# Side-chain substitutions in a minibinder against a Bdellovibrionales protein

Target, a nucleotidyltransferase substrate binding protein from a Bdellovibrionales bacterium (possibly a single domain): MASIVHFQKAVQALENSLKAYKSESDTEKKKMIRDSVIQRFEFCVELSWKTAVKVLGLTTSAPKPAIRDMARAGLIANPDKWFQFIEARNKTSHAYDEKIAEEVYQVAESYLKEGQSLLMKLEEQ

Starting design, a 70-residue minibinder: QLRFDYEGMTRQELDQLFNELYFSDALGPYGDEFFDARFDIEENYPASANREEYRKALAELYRRFIAKVQ

Predicted structure:
Amino acid sequence: MASIVHFQKAVQALENSLKAYKSESDTEKKKMIRDSVIQRFEFCVELSWKTAVKVLGLTTSAPKPAIRDMARAGLIANPDKWFQFIEARNKTSHAYDEKIAEEVYQVAESYLKEGQSLLMKLEEQ
Amino acid sequence: QLRFDYEGMTRQELDQLFNELYFSDALGPYGDEFFDARFDIEENYPASANREEYRKALAELYRRFIAKVQ
Repeated sequence: MASIVHFQKAVQALENSLKAYKSESDTEKKKMIRDSVIQRFEFCVELSWKTAVKVLGLTTSAPKPAIRDMARAGLIANPDKWFQFIEARNKTSHAYDEKIAEEVYQVAESYLKEGQSLLMKLEEQ
Repeated sequence: QLRFDYEGMTRQELDQLFNELYFSDALGPYGDEFFDARFDIEENYPASANREEYRKALAELYRRFIAKVQ
């Protein structure tokens, strides 16, 4: 069940994997860490809107309506970025393709600050 | 019919299975415990660590929690 505590753990794990990726120099090890970043990003995106739905008491079960409500409630400033996070999350099943994996990684890197900001907003509720 | 050969699954397949089990609420009251146990494995096995021990830990986790609901 989605919760702020689980969301916090997931965001921290994503941050740790991003740091590990940036500090690793071996090409094959970097690809392994990138796979972890992608999986943790996918999990964070799902937890983001599902946790917000719970905190706001919404009945929606779809990410785009949830993102609009999150913006309306002041939990996020950039809903267009969040729609891009959803699009990248949907591509994770194709991350065996090198170009798609790198594309998703770049979005995952940009998600971290937005995810941390949302987490702080949810903790204030 | 379950066809999960967890020890034959790739890391990507095991990660997909985790997401499916957790977000579908298939484990019911065990979902929070499952999340915590999965994350403890992540903290003990950095992504660059020995893949075989990581995969074995995940396979054992899935076997344990699926048994609770079958």

The site was a largely helical face of the target. Binder helix 2 lay along a stretch from target Q39 to K50 and reached target M1 and H6. Binder helix 3 met target H6, K9, A13, R40 and F43, and the following loop touched target K29 and I33.

All complexes were modeled, and all binding outcomes were predicted from them rather than measured. Each trial altered the best design so far, called the parent.

## 1. Position 38

The first substitution was R to Y at position 38, in binder helix 3, where the arginine grazed target Q39. Next to the parent, the variant was predicted to bind better, and it became the new parent.

Y38 formed a hydrogen bond to target Q39. Binder N19 also bonded to that glutamine, and binder R11 to target S36. The tyrosine hydroxyl may have been a better-placed partner for the amide than the flexible arginine.

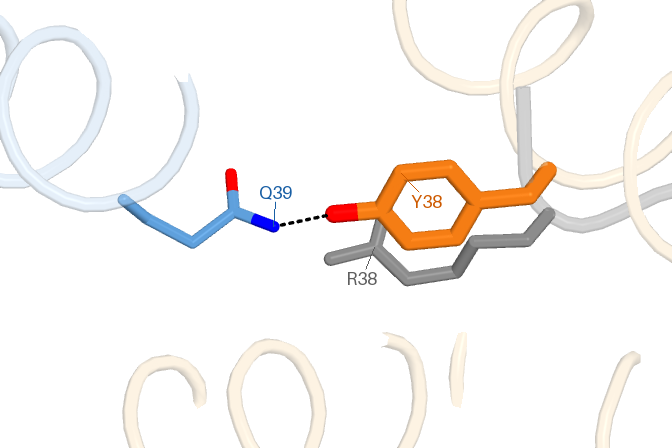
R to Y at binder position 38 near target Q39, with the old side chain gray, the new one orange and target residues blue. Throughout, dashed lines are the polar contacts of just the one model drawn; the text counts only contacts that most of the models share.

## 2. Positions 19 and 23

This trial combined N to V at position 19 with F to L at position 23, both in helix 2. N19 hydrogen-bonded to target Q39 and rested on target F43, while F23 packed against target F43, E46, L47 and K50. The binder bearing both underperformed the parent in the prediction and was dropped.

No reliable pose emerged. A polar contact and an aromatic ring were removed together, so their effects could not be separated.

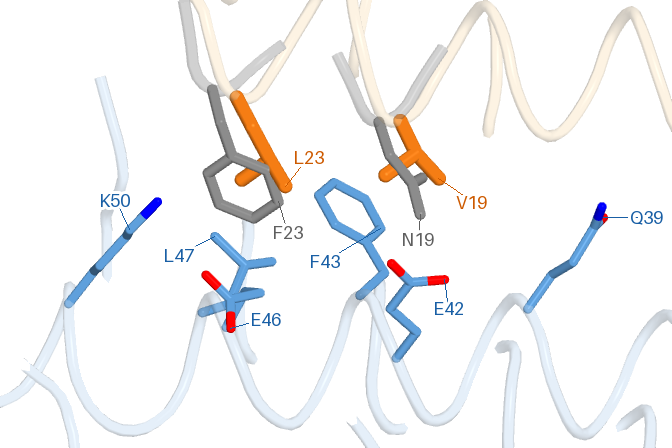
N to V at position 19 and F to L at position 23, with target Q39, F43, E46, L47 and K50.

## 3. Position 23

F to L at position 23 was next tested alone, replacing the ring that spanned target F43, E46, L47 and K50. Predicted binding went down, and the parent was kept.

L23 still touched target F43 and E46 but no longer reached L47 or K50. Binder D32 gained contact with target H6, while binder R11 lost its bond to target S36. Leucine was probably too small to cover the whole patch.

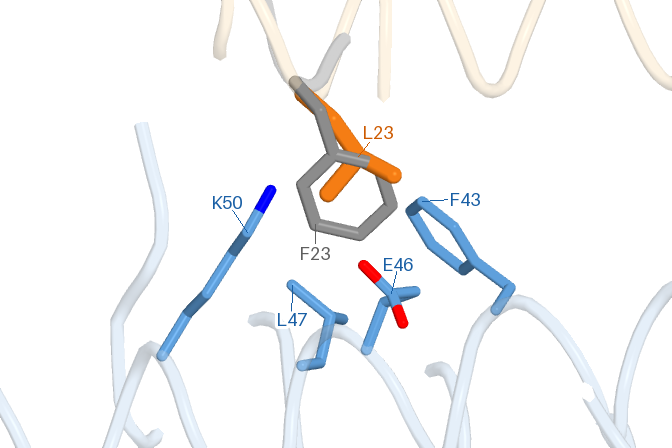
F to L at position 23, with target F43, E46, L47 and K50.

## 4. Positions 23 and 25

F to D at position 23 was paired with D to W at position 25. F23 occupied the patch beside target F43, and D25, in the adjoining loop, only brushed target M1. The pair was flagged as probably looser than the parent and set aside.

The model could not place the variant with confidence. A carboxylate would be expected to sit poorly near target L47 and E46, although the bulky tryptophan may also have contributed.

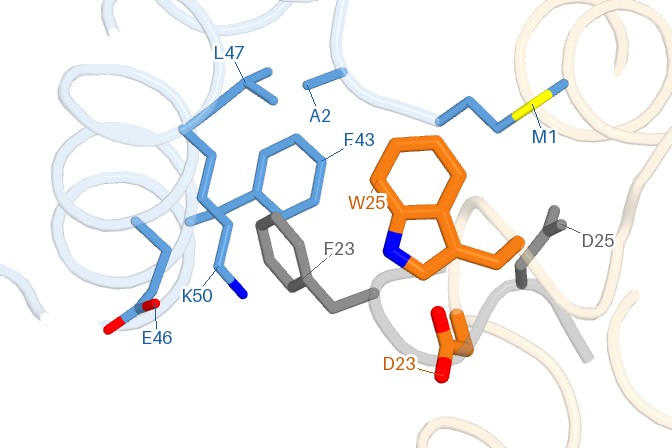
F to D at position 23 and D to W at position 25, overlaid on the parent's pose, with target M1, F43, E46, L47 and K50.

## 5. Position 35

The substitution was F to L at position 35, in helix 3, where the ring lay against target H6, K9 and F43. Relative to the parent, the variant was predicted to bind worse and was not retained.

Its pose was uncertain. Leucine remained hydrophobic but lacked the flat face that plausibly suited the target's histidine and phenylalanine rings.

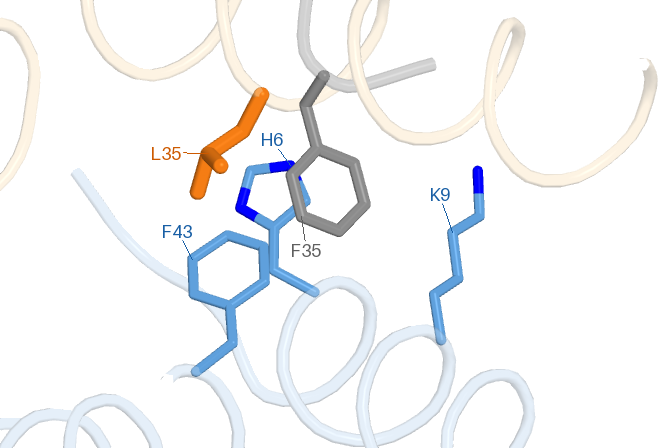
F to L at position 35, with target H6, K9 and F43.

## 6. Position 23

F to M at position 23 put a flexible chain in place of the ring contacting target F43, E46, L47 and K50. The binder bearing methionine fell short of the parent in the model and was discarded.

No dependable placement was found. Together with the leucine result, this suggested that the patch required a particular shape as well as hydrophobicity.

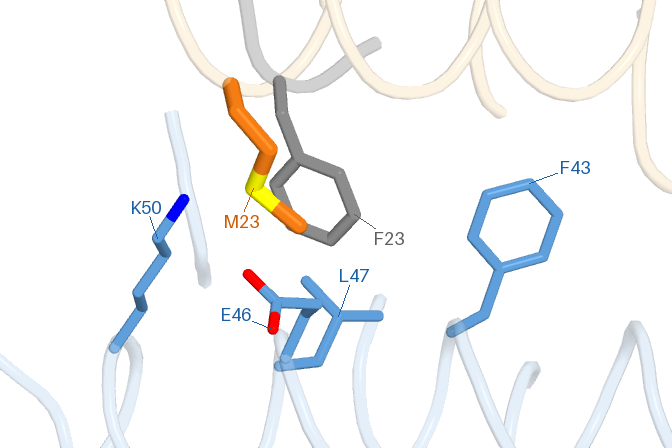
F to M at position 23, with target F43, E46, L47 and K50.

## 7. Position 23

F to Y at position 23 added a hydroxyl to the ring lying among target F43, E46, L47 and K50. Computed binding fell sharply, and the parent stood.

The variant had no well-defined pose, so the cause could only be inferred. The hydroxyl may have crowded the patch or been buried without a partner. Aromatic character alone did not appear sufficient.

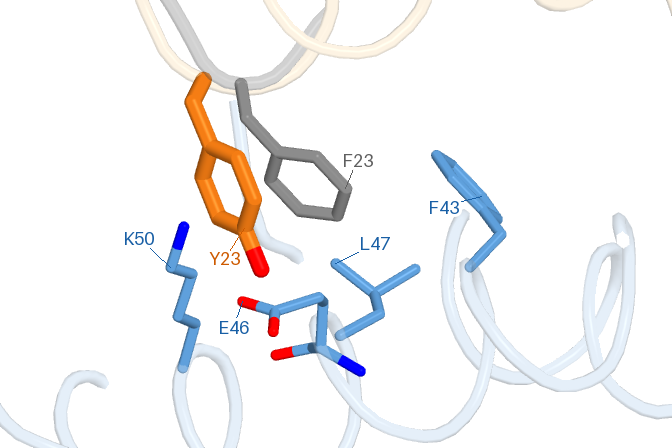
F to Y at position 23, overlaid on the parent's pose, with target F43, E46, L47 and K50.

## 8. Positions 23 and 25

F to Y at position 23 was combined with D to E at position 25, altering both the packing around target L47 and a marginal contact with target M1. The combination registered as probably far looser than the parent and was rejected.

The pose was again unresolved. Tyrosine alone had produced a large predicted loss, and the longer acid gave no sign of rescuing it.

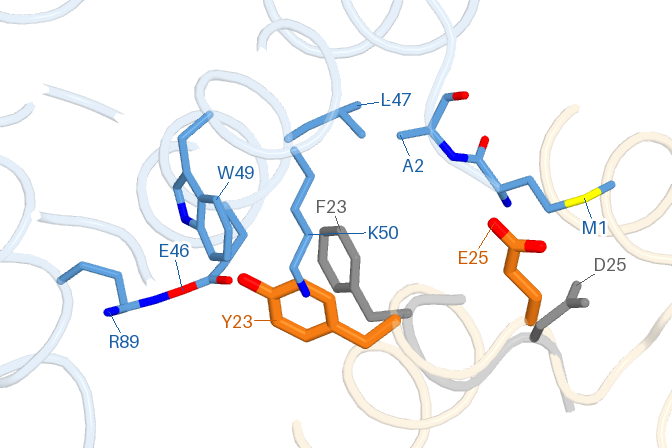
F to Y at position 23 and D to E at position 25, overlaid on the parent's pose, with target M1, E46, L47, W49, K50 and R89.

## 9. Position 35

F to M at position 35 replaced the ring that met target H6, K9 and F43. Compared with the parent, the variant was expected to bind worse, and F35 was kept.

Like leucine, methionine yielded no trustworthy complex. Both results were consistent with a preference for a rigid, flat side chain here.

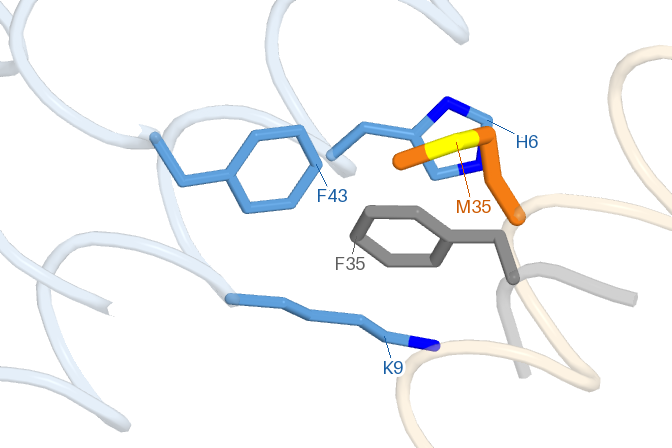
F to M at position 35, with target H6, K9 and F43.

## 10. Position 22

The substitution was Y to L at position 22, in helix 2. The tyrosine hydrogen-bonded to target H6 and the backbone of target M1, and packed against both residues as well as target F43 and L47. The binder bearing leucine underperformed the parent by a wide predicted margin and was dropped.

It could not be positioned reliably. Leucine offered neither a hydroxyl nor a broad ring, and probably could not bridge the target's N-terminus and the F43 surface.

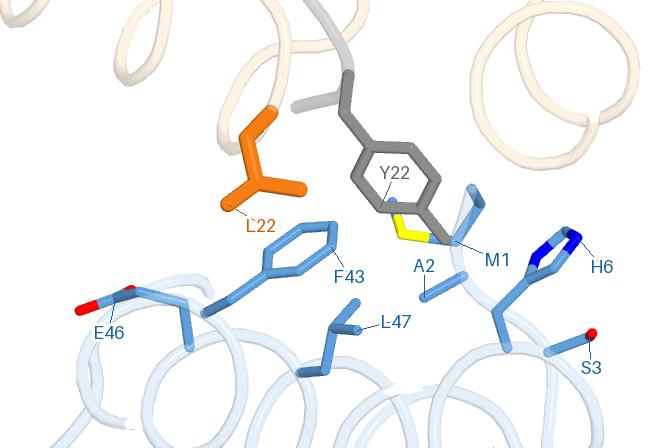
Y to L at position 22, with target M1, H6, F43 and L47.

## 11. Positions 11, 18 and 35

This trial made R to K at position 11, F to Y at position 18 and F to Y at position 35. R11, in helix 2, bonded to target S36 and lay near the like charge of target R40. F18 packed against target F43, and F35 against target H6, K9 and F43. Predicted binding dropped steeply, leaving the parent in place.

No credible pose resulted. New hydroxyls around target F43 may have disrupted nonpolar packing, but no substitution was isolated.

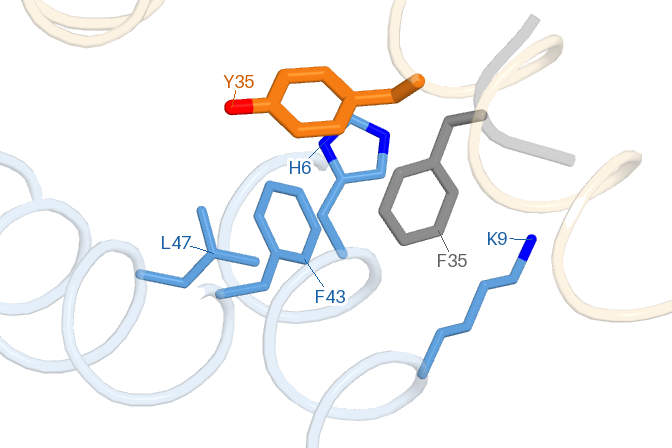
F to Y at position 35, with target H6, K9, F43 and L47.

## 12. Positions 42 and 48

E to D at position 42 accompanied S to T at position 48. Binder E42, in helix 3, formed a salt bridge with target R40, and loop residue S48 skimmed target I33. The variant was judged probably indistinguishable from the parent, which was retained.

D42 preserved the salt bridge, T48 lightly touched target M32, and binder N19 lost its bond to target Q39. Conserving the charge and a peripheral hydroxyl apparently changed little overall.

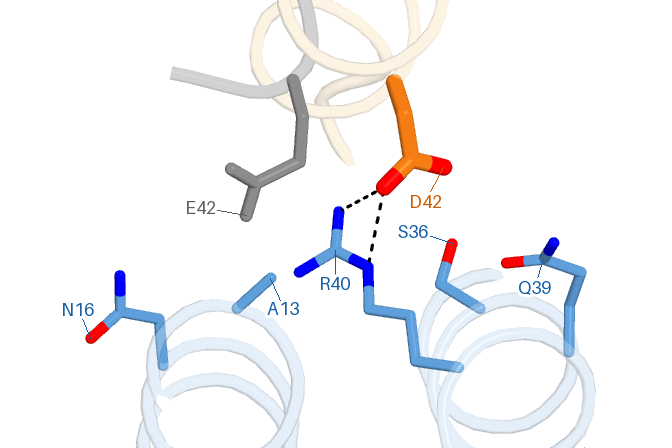
E to D at position 42, with target A13, S36, Q39 and R40.

## 13. Positions 22, 23 and 39

The substitutions were Y to H at position 22, F to R at position 23 and F to V at position 39. Y22 linked target M1 and H6 to F43 and L47, and F23 covered the neighboring patch. Binder F39, in helix 3, lay over target A10, A13 and F43. Next to the parent, the variant was predicted to bind far worse and was discarded.

Its placement was unreliable. Much of the packing around target F43 was presumably lost, though the individual costs remained unknown.

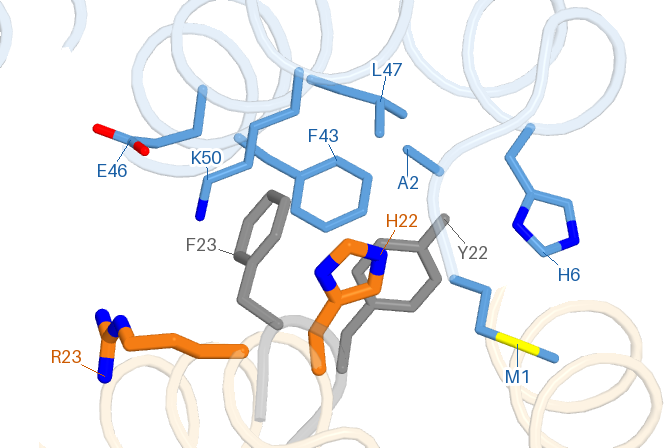
Y to H at position 22 and F to R at position 23, overlaid on the parent's pose, with target M1, H6, F43, L47 and K50.

## 14. Positions 35 and 47

F to L at position 35 was combined with A to P at position 47. F35 contacted target H6, K9 and F43, and loop residue A47 rested on target I33. The binder bearing the pair trailed the parent in predicted binding and was not pursued.

The model settled on no clear pose. Leucine had already been unfavorable alone, so little could be concluded about the proline.

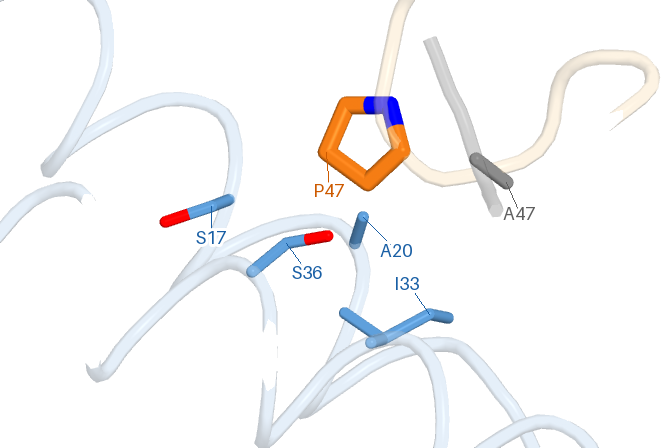
A to P at position 47, with target S17, A20, I33 and S36.

## 15. Position 15

The substitution was D to H at position 15, in helix 2, where the aspartate lay against target Q39. Predicted binding went up, and the variant became the parent.

H15 kept that packing and added a hydrogen bond to the backbone of target Q39. The pose shifted, with binder P46 replacing A47 against target I33 and binder N19 losing its bond to target Q39. Histidine can donate a hydrogen bond, and removing a negative charge near target E42 may also have helped.

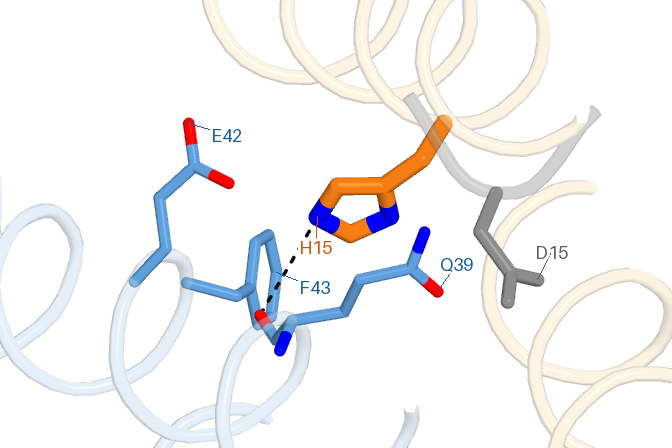
D to H at position 15, with target Q39, E42 and F43.

## 16. Position 39

F to M at position 39 replaced the binder ring covering target A10, A13 and F43. The variant was flagged as probably much looser than the parent and rejected.

No convincing pose was obtained. The target's small alanines likely left a shallow surface that a broad ring filled better than a slender chain.

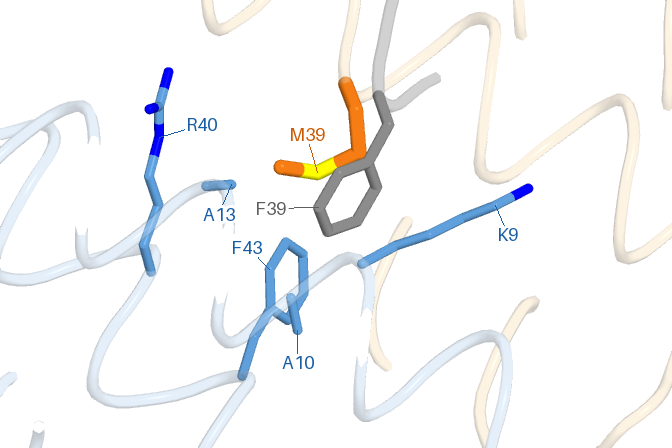
F to M at position 39, with target A10, A13 and F43.

## 17. Positions 18 and 43

F to H at position 18 was paired with E to L at position 43. F18 packed against target F43, while binder E43, in helix 3, made only slight contact with target A13 and R40. Against the parent, the variant was computed to bind far worse and was dropped.

The complex was poorly defined. Either a polar ring beside target F43 or the loss of an acid near target R40 could have been responsible.

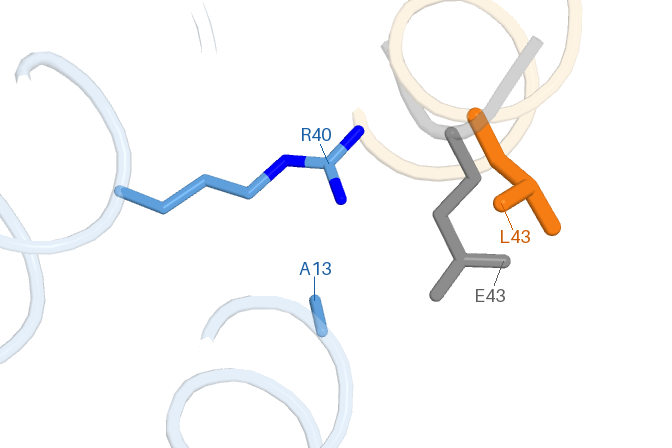
E to L at position 43, overlaid on the parent's pose, with target A13 and R40.

## 18. Positions 19, 42 and 46

This trial made N to M at position 19, E to S at position 42 and P to L at position 46. N19 grazed target E42 and F43, the backbone of binder E42 bonded to target R40, and loop residue P46 touched target I33. The binder bearing all three far outperformed the parent in the prediction and replaced it.

M19 packed against target E42, F43 and E46, and L46 against target S17, A20 and I33. S42 kept the backbone bond to target R40 and added a side-chain bond. Binder R11 gained a salt bridge with target D35, while binder Q12 and Q16 bonded to target Q39 and E42, respectively. Broader nonpolar coverage plausibly helped, but no single substitution could be credited.

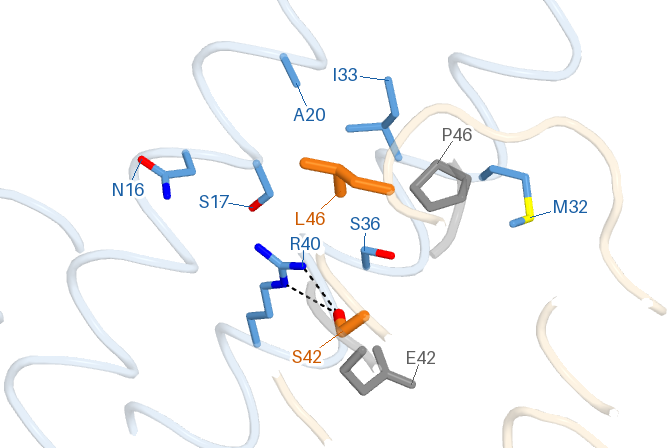
P to L at position 46 and E to S at position 42, with target S17, A20, I33 and R40.

## 19. Positions 11 and 43

R to M at position 11 was combined with E to D at position 43. R11 formed a salt bridge with target D35 and hydrogen bonds to target S36 and Q39, while binder E43 now paired with target R40. Predicted binding rose, and both substitutions were carried forward.

D43 kept the salt bridge, but M11 only brushed target Q39. Binder Q12 lost its bond to target Q39, binder F39 its contact with target A10, and binder S42 its backbone bond to target R40. The contacts did not explain the gain.

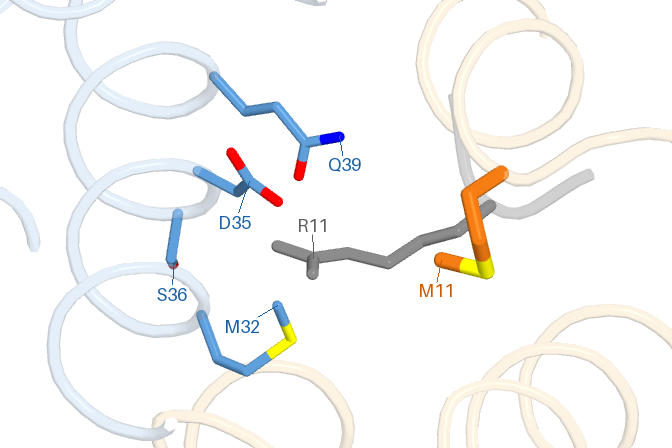
R to M at position 11, with target M32, D35, S36 and Q39.

## Final design and target preferences

The best design overall came from trial 19: QLRFDYEGMTMQELHQLFMELYFSDALGPYGDEFFDAYFDISDNYLASANREEYRKALAELYRRFIAKVQ

It carried the substituted residues M11, H15, M19, Y38, S42, D43 and L46. It was predicted to bind far better than the starting design, with a confidently modeled interface.

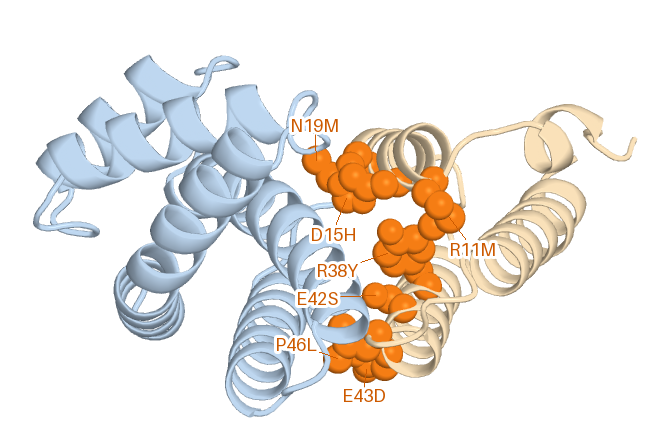
The final complex, with the target pale blue, the binder pale orange and side chains differing from the start as orange spheres.

The predictions favored an aromatic cluster around target F43, built from binder F18, Y22, F23, F35 and F39. Position 22 suited a tyrosine that also hydrogen-bonded to target M1 and H6, and positions 23, 35 and 39 suited phenylalanine. The evidence for F18 was less direct because it was changed only in combination.

Around this core, the predictions favored histidine at binder position 15, which bonded to target E42 in the final model, and tyrosine at 38, although its bond to target Q39 did not persist. As a group, they favored methionine at 19 beside target F43, serine at 42 bonding to target R40, and leucine at 46 against target S17 and I33. The final model also paired binder D36 with target K9, binder D43 with target R40, and binder R51 with target D35, while binder position 11 did not need a charge.

The changes to avoid, on these predictions, were aliphatic replacements for the core rings and an added hydroxyl at position 23. Every variant that altered one of those rings was predicted to bind less well, and all the predicted gains came from the positions around them.